Point mutations in an antibody Fv against a DUF6894 domain protein

An arginine on a helix stood out at the binding site of the target, a DUF6894 domain-containing protein from Methylobacteriaceae. The site also took in a largely hydrophobic strand and several loops bearing polar and nonpolar residues.

Target sequence: MATYRFHCTNGLECLLDAEGQRVRPGESIRRRAAQVAEGVRRRFGGDWSDWSVTVHDLEGRQVLLLPFGAEAAGMALAA

Starting Fv: VH: QITLKESGPTLVKPTQTLTLTCTFSGFSIADSHFSASWIRQPPGKALEWLASILAYDYLAYNPSLKSRLTVTKDTSKNQVVLTMTNMDPVDTATYYCARVVAGVIDYWGQGTLVTVSS VL: DIQMTQSPSSLSTSVGDRVTITCRASQDIADLLAWYQQKPGKAPKLLIYDADVLQSGVASRFSGSGSGTDFTFTISSLQPEDVATYFCQQIMVTPTTFGQGTKLEIK

Here is the predicted structure of the unmutated complex.
């Protein structure tokens, strides 16, 4: 069980995840990041196309950067 | 469709600066989510990550080499440039550029062998 | 830094055999692991990402499994065109690091 922070940014602005999220061994960090992006889009609406989820461990190291569009385009871009 | 091509010198003398260019075709690198990496492979050894330009033009460098590396982007030419100073024979390797999408390399360039010798 | 220990370093087997290659990470990397195929003189090619997700256009005989620190790459039935070096990469922490590779040959 490890804790990660799932922040959102467009390069200039940031939505901070101050509490962090616990992740079980074997859970997909990428899928969790995609869920965060979708939740942000649903809650706030508007254009988030320049935004990404940045996942950090508790020591502040970046683990993953997932563009908000990547969950829809992620399979196509990875294709 | 999508291709990456490394270009630059194949022979460099010790202490000289290496400059390699990666030209991207089939998509624009002006996208704010664009990310790319430089990776090298010494003969018979494992691949070694050198540096990346990440989304929003953030830069990341391998700490063991950081003082010698610079990555820049030229969106008008659709190119990413690597500069590595103070080359040494141990830096002889095949150098690759790679496109990164959400942390994963989905396309590699064909690689260019750079030999460092007197 | 996270070290990736890959085994075996080389493997010689017959067409039609099942091939298994493993990677072990020195720290928990969740499922943030990719597998690549590199034929002599060619660029690496992505086969699998997120430990078990097959890249589009990659043959179904390739598969991956694992999470945390122990990962497995499998070719269900070896084909002649699968002669290559295979290696893993962890993408969780910079510097991203690679396994030393497994050279696969046919008897």
């Amino acid at each position: 069980m490890a804790t990660y922070r799932f922040h959102c940014t467009n390069g200039l602005e940031c939505l901070l995840d101050a509490e962090g999220q616990r992740v079980r061994p074997g859970e997909s960090i990428r899928r969790r990041a995609a869920q965060v992006a979708e939740g942000v889009r649903r809650r706030f609406g508007g254009d988030w196309s320049d935004w990404s989820v940045t996942v950090h461990d508790l020591e502040g190291r970046q683990v993953l950067l997932l563009p908000f569009g990547a969950e829809a385009a992620g399979m196509a871009l990875a294709a | 469709q999508i291709t990456l091509k490394e270009s630059g010198p194949t022979l460099v003398k010790p202490t000289q600066t290496l400059t390699l260019t990666c030209t991207f075709s089939g998509f624009s690198i002006a996208d704010s989510h664009f990310s790319a990496s430089w990776i090298r492979q010494p003969p018979g050894k494992a691949l070694e990550w050198l540096a990346s330009i990440l989304a929003y033009d953030y830069l990341a460098y391998n700490p063991s080499l950081k003082s010698r590396l610079t990555v820049t982007k030229d969106t008008s030419k659709n190119q990413v440039v690597l500069t590595m100073t103070n080359m040494d024979p141990v830096d002889t390797a095949t150098y690759y550029c790679a496109r990164v999408v959400a942390g994963v390399i989905d396309y590699w360039g064909q690689g260019t062998l750079v030999t460092v010798s007197s | 830094d996270i070290q990736m220990t890959q085994s075996p370093s080389s493997l010689s087997t017959s067409v039609g055999d099942r091939v298994t290659i493993t990677c072990r990470a020195s720290q928990d990397i969740a499922d943030l692991l990719a597998w690549y195929q590199q034929k002599p003189g060619k660029a690496p090619k992505l086969l699998i990402y997120d430990a078990d997700v097959l890249q589009s256009g990659v043959a179904s005989r390739f598969s991956g499994s694992g999470s945390g620190t122990d990962f497995t790459f499998t070719i269900s039935s070896l084909q002649p065109e699968d002669v290559a070096t295979y290696f893993c990469q962890q993408i969780m922490v910079t510097p991203t690091t690679f396994g030393q590779g497994t050279k696969l040959e046919i008897k």

None of these antibodies was made or assayed, and all structures and binding effects were computed. Numbering is sequential along each chain. Antibody residues are marked VH or VL, and unmarked residues belong to the target. Each variant added one mutation to the current lead, initially the starting Fv, and was compared with that lead.

(1) VH V101->I lengthened a CDR-H3 side chain that rested against target L77. Predicted affinity was about the same, and the starting Fv remained the lead. Isoleucine reached A76 as well as L77, but this small addition of nonpolar contact apparently counted for little.

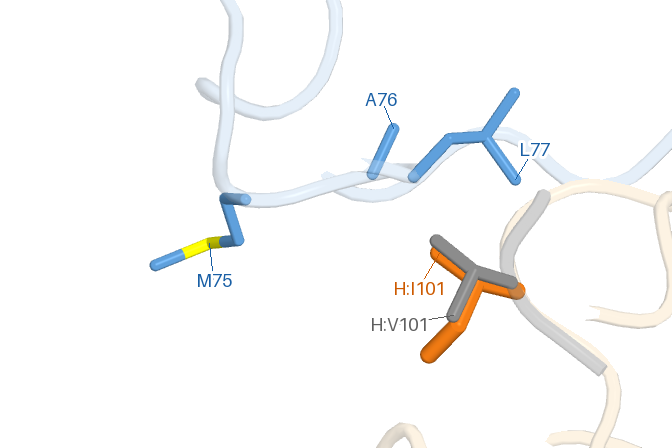
VH V101->I beside target M75, A76 and L77, with the old side chain gray, the new one orange and target residues blue. Only one of the repeated predictions is pictured each time, with dashes for its possible hydrogen bonds; the text counts only contacts that most of the models share.

(2) VH Y56->W replaced a CDR-H2 tyrosine that lay against target N10, G11, D50 and S52, hydrogen bonding to the S52 side chain and the backbone of T9, D50 and S52. The mutation was predicted to weaken binding and was dropped. The variant could not be placed reliably on the target. Tryptophan is bulkier and has no hydroxyl, so it probably could not reproduce that polar network.

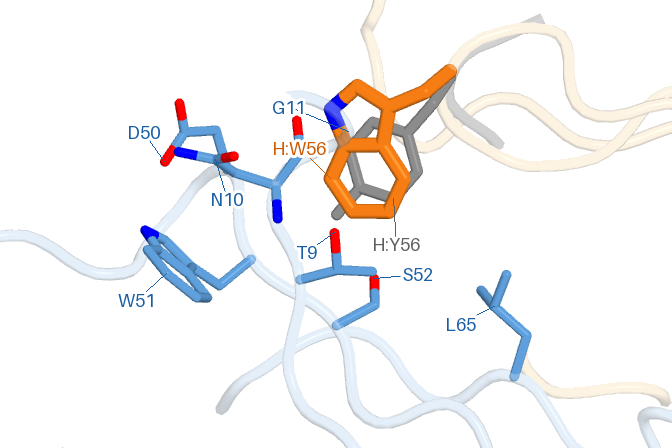
VH Y56->W with target T9, N10, G11, D50 and S52.

(3) VH V101->Y put an aromatic ring in place of the valine touching target L77. Predicted affinity rose, and this variant became the current lead. The tyrosine settled against P67 and A70; elsewhere, VH H33 gained packing with W51 and VL D31 lost its packing with S28. The ring probably helped by reaching a surface that valine and isoleucine were too short to cover.

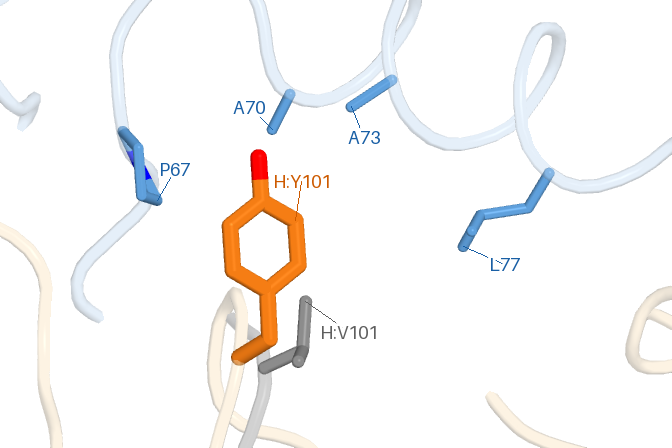
VH V101->Y among target P67, A70, A73 and L77.

(4) VH S32->K exchanged a CDR-H1 serine that was hydrogen bonded to target D50. The predicted effect was positive, and the lysine was carried forward. It lay against D50 without the hydrogen bond. A positive charge near the aspartate may have helped, although no salt bridge was modelled.

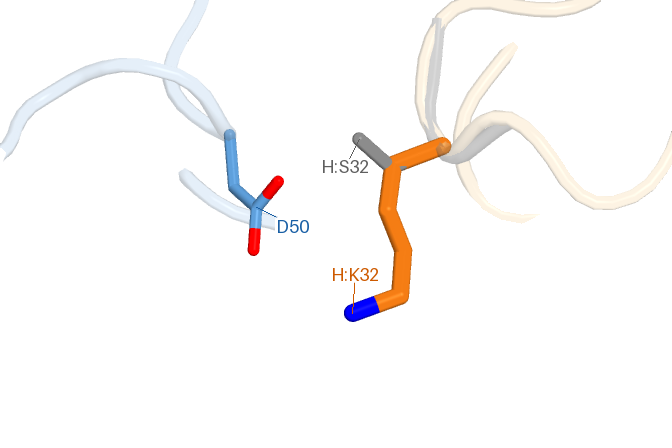
VH S32->K next to target D50.

(5) VH K32->F substituted phenylalanine for that lysine at target D50. By the model, this variant was less likely to bind, so lysine stayed. The ring still contacted D50, suggesting that contact alone was insufficient and that a nonpolar group was a poorer neighbor for the carboxylate.

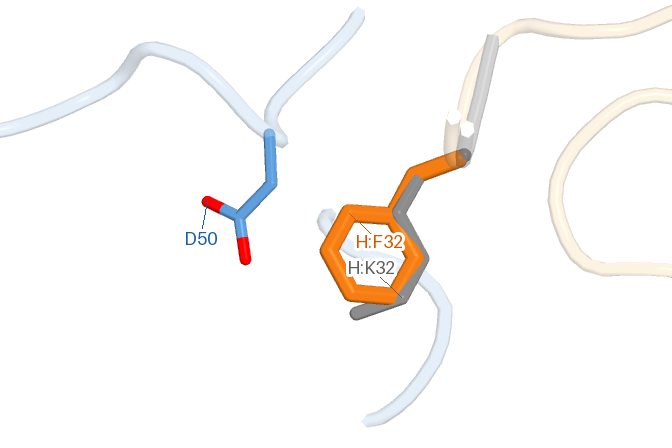
VH K32->F next to target D50.

(6) VH K32->P placed proline where the lysine met target D50. Predicted affinity fell, and the lead was unchanged. Proline only grazed D50, while VL D31 gained a hydrogen bond and packing with S28. That gain apparently did not offset the loss of lysine's reach and charge, and proline may also have constrained the loop.

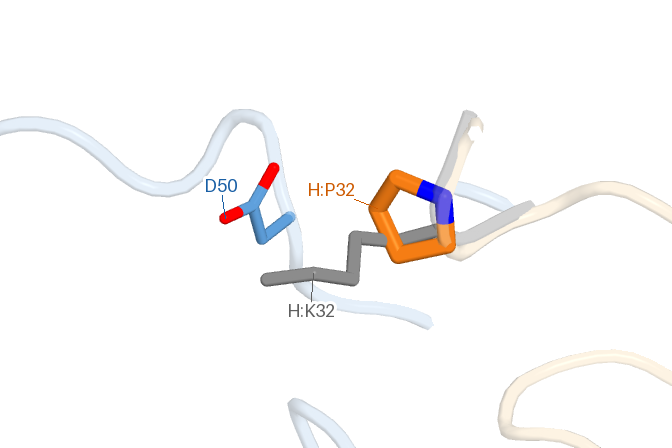
VH K32->P next to target D50.

(7) VL D50->A shortened the CDR-L2 aspartate that lay against target R30 and formed a salt bridge with it. The variant was expected to be a much weaker binder and was set aside. No dependable bound arrangement emerged. The likeliest cause was the loss of the negative charge paired with the arginine.

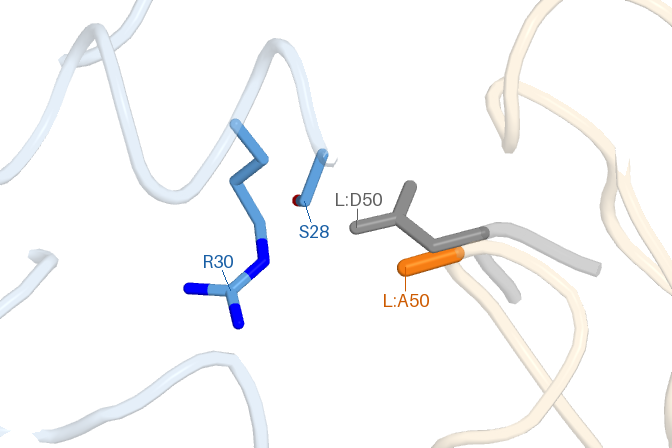
VL D50->A with target S28 and R30.

(8) VL D31->N neutralized a CDR-L1 aspartate that only brushed target E27, S28 and I29 in the current lead. The predicted effect was negligible, and aspartate was retained. Asparagine made the same glancing contacts, so charge seemed unimportant at this loosely engaged position.

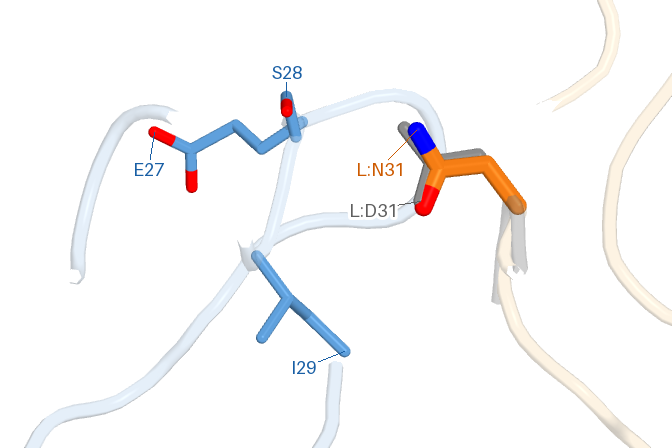
VL D31->N alongside target E27, S28 and I29.

(9) VH H33->W enlarged a CDR-H1 histidine that contacted target D50 and P67 and hydrogen bonded to S52. Predicted affinity fell sharply, and histidine was kept. The variant's position on the target was uncertain. The larger indole probably could not fit the same space while preserving the bond to S52.

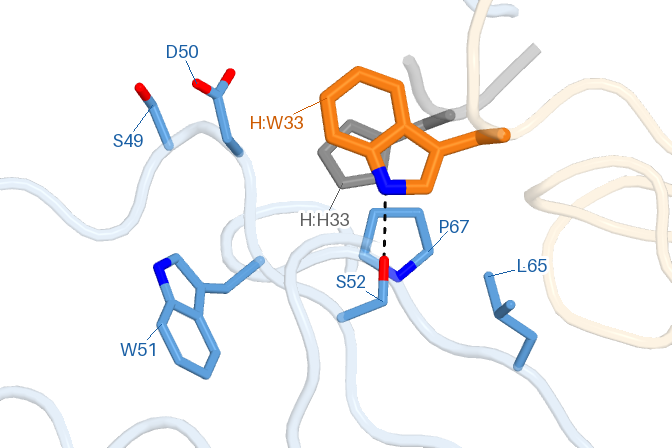
VH H33->W with target D50, W51, S52 and P67.

(10) VL D50->P introduced proline in place of the salt bridge partner of target R30. The predicted effect was strongly negative, and the mutation was rejected. As with alanine, the complex could not be modelled with confidence. Both mutations removed the carboxylate, which pointed to the lost charge pair as their shared problem.

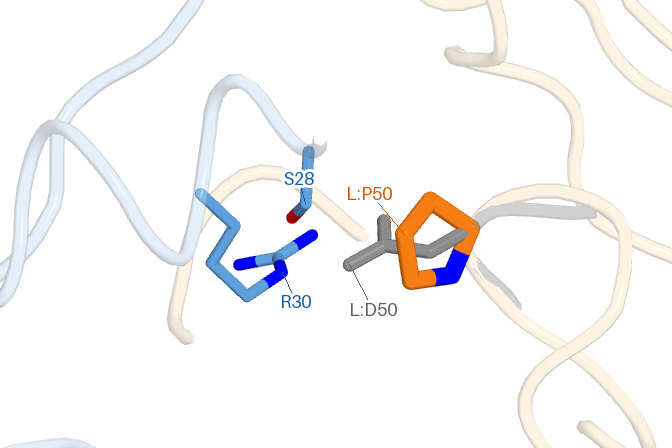
VL D50->P, overlaid on the earlier design's pose, with target S28 and R30.

(11) VH A55->G removed a CDR-H2 methyl group that sat against target L65. This was predicted to weaken binding, so alanine stayed. Glycine scarcely reached L65. The loss of a small hydrophobic contact, perhaps with added loop flexibility, could explain the result.

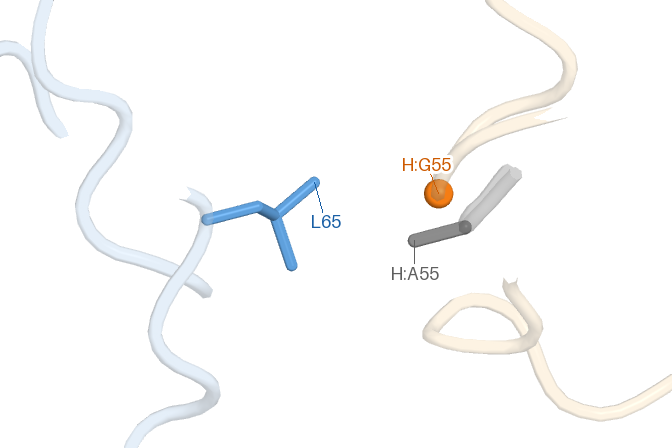
VH A55->G beside target L65.

(12) VL M92->Y changed a CDR-L3 methionine that rested on target Y4 and V63. The mutation was predicted to strengthen binding greatly, and the variant became the current lead. Tyrosine kept both contacts and added hydrogen bonds to Y4 and D57. In addition, VL V93 now touched R61, and VH R99 touched L77. The ring probably preserved methionine's nonpolar packing while its hydroxyl engaged the neighboring polar groups.

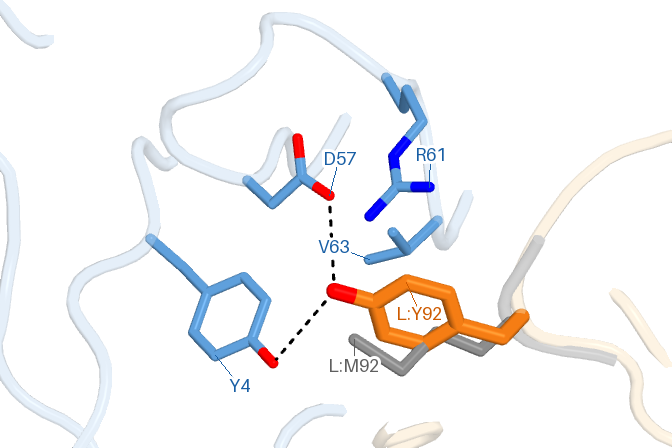
VL M92->Y among target Y4, D57, R61 and V63.

(13) VL Y49->V shrank a framework residue that leaned on target R30 and hydrogen bonded to the backbone of A73. Predicted affinity hardly moved, and tyrosine was retained. Valine lost the bond and only skimmed R30. VL V53 gained contacts with A76 and L77, and VH Y101 with A73, while VH R99 and VH Y101 both left L77. The new packing may have compensated for the losses.

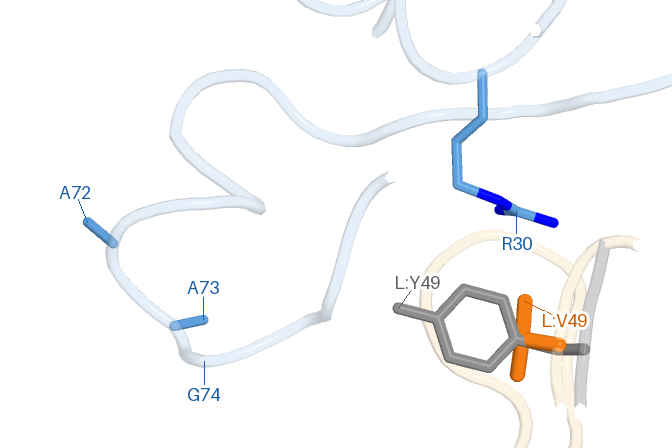
VL Y49->V with target R30, A72, A73 and G74.

(14) VL Q55->A trimmed a CDR-L2 glutamine that had no consistent contact with the target. The variant was about as likely to bind, by the model, and was not adopted. Alanine lay at the fringe of L77, and VH D106 took over from VH R99 in touching that leucine. VH H33 also gained a hydrogen bond to the backbone of target D50. These shifts apparently had little net value.

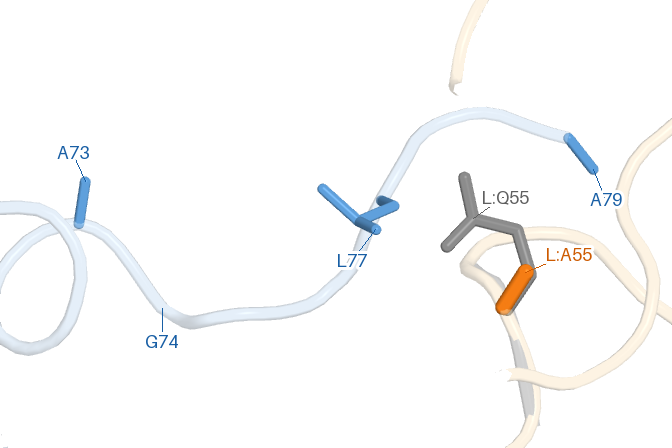
VL Q55->A near target A73, G74, L77 and A79.

(15) VL Q55->L replaced the same unengaged glutamine with a hydrophobic residue of similar size. The predicted effect was neutral, leaving the lead as it was. Leucine contacted target L77 and A78, but VH R99 and VH Y101 lost their contacts with L77. One set of contacts seemed simply to have been traded for another.

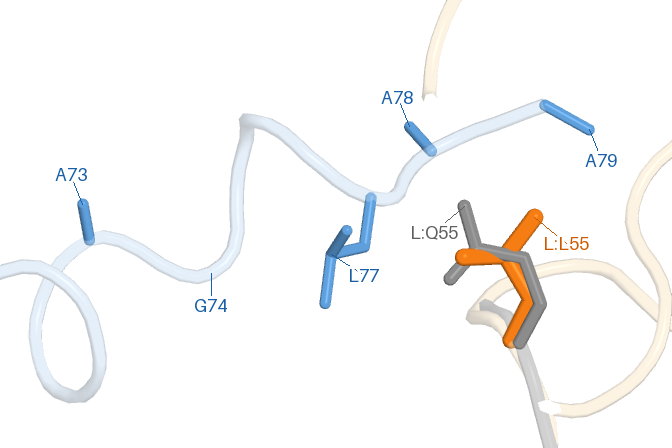
VL Q55->L near target A73, G74, L77, A78 and A79.

(16) VH V104->L extended a CDR-H3 valine that just reached target R30. The variant was expected to bind about as well as the lead and was not carried forward. Leucine made fuller contact with R30, and VL S67 gained a hydrogen bond to the backbone of G26. The contacts did not explain why these additions brought no benefit.

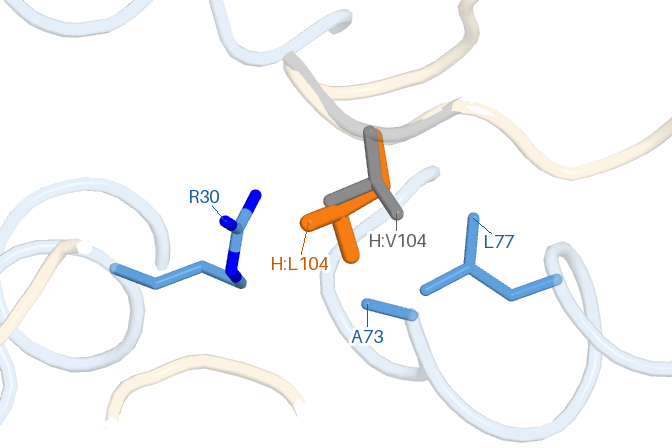
VH V104->L with target R30, A73 and L77.

(17) VH Y107->H altered a CDR-H3 tyrosine that lacked a stable partner on the target. Predicted affinity was essentially unchanged, and tyrosine stayed. Histidine found no partner either, although VH H33 gained a hydrogen bond to the backbone of target D50 and VH R99 lost contact with L77. The position probably lay outside the working interface.

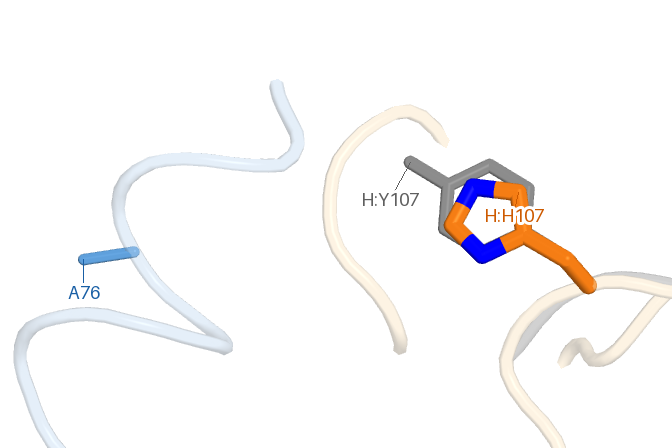
VH Y107->H with target A76.

The best design overall was variant 12, which combined VH S32->K, VH V101->Y and VL M92->Y. It was expected to be a much stronger binder than the starting Fv, and its interface was modelled with confidence.

Final Fv: VH: QITLKESGPTLVKPTQTLTLTCTFSGFSIADKHFSASWIRQPPGKALEWLASILAYDYLAYNPSLKSRLTVTKDTSKNQVVLTMTNMDPVDTATYYCARVYAGVIDYWGQGTLVTVSS VL: DIQMTQSPSSLSTSVGDRVTITCRASQDIADLLAWYQQKPGKAPKLLIYDADVLQSGVASRFSGSGSGTDFTFTISSLQPEDVATYFCQQIYVTPTTFGQGTKLEIK

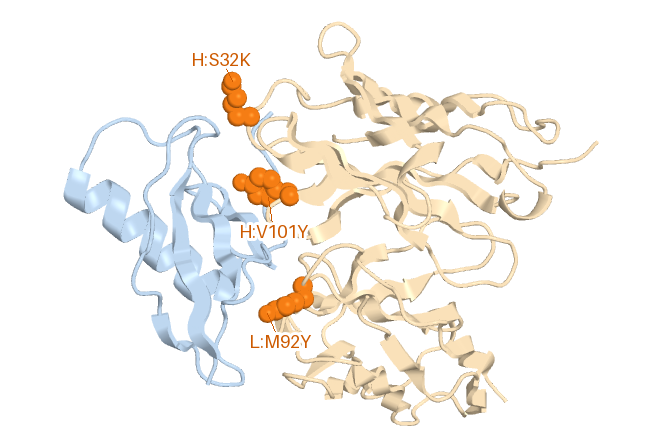
The whole final complex, with the target pale blue, the Fv pale orange and the side chains that differ from the start as orange spheres.

Taken together, the predictions favored a binder anchored by well-matched polar groups: an aspartate at VL 50 to pair with target R30, and a histidine at VH 33 and a tyrosine at VH 56 to hydrogen bond around target D50 to S52. They also favored tyrosine at VL 92, where it could both cover Y4 and V63 and bond to Y4 and D57, and at VH 101, where it could reach P67 and A70. Lysine was the best of the residues tried at VH 32, beside target D50, and alanine was preferred to glycine at VH 55, against L65.

By the model, the changes most to be avoided were removing the VL 50 carboxylate and putting tryptophan at VH 33, followed by tryptophan at VH 56, phenylalanine or proline at VH 32, and glycine at VH 55. The mutations tried at VL 31, VL 49, VL 55, VH 104 and VH 107 were tolerated, and merely rearranging nonpolar contacts around target L77 brought no predicted gain.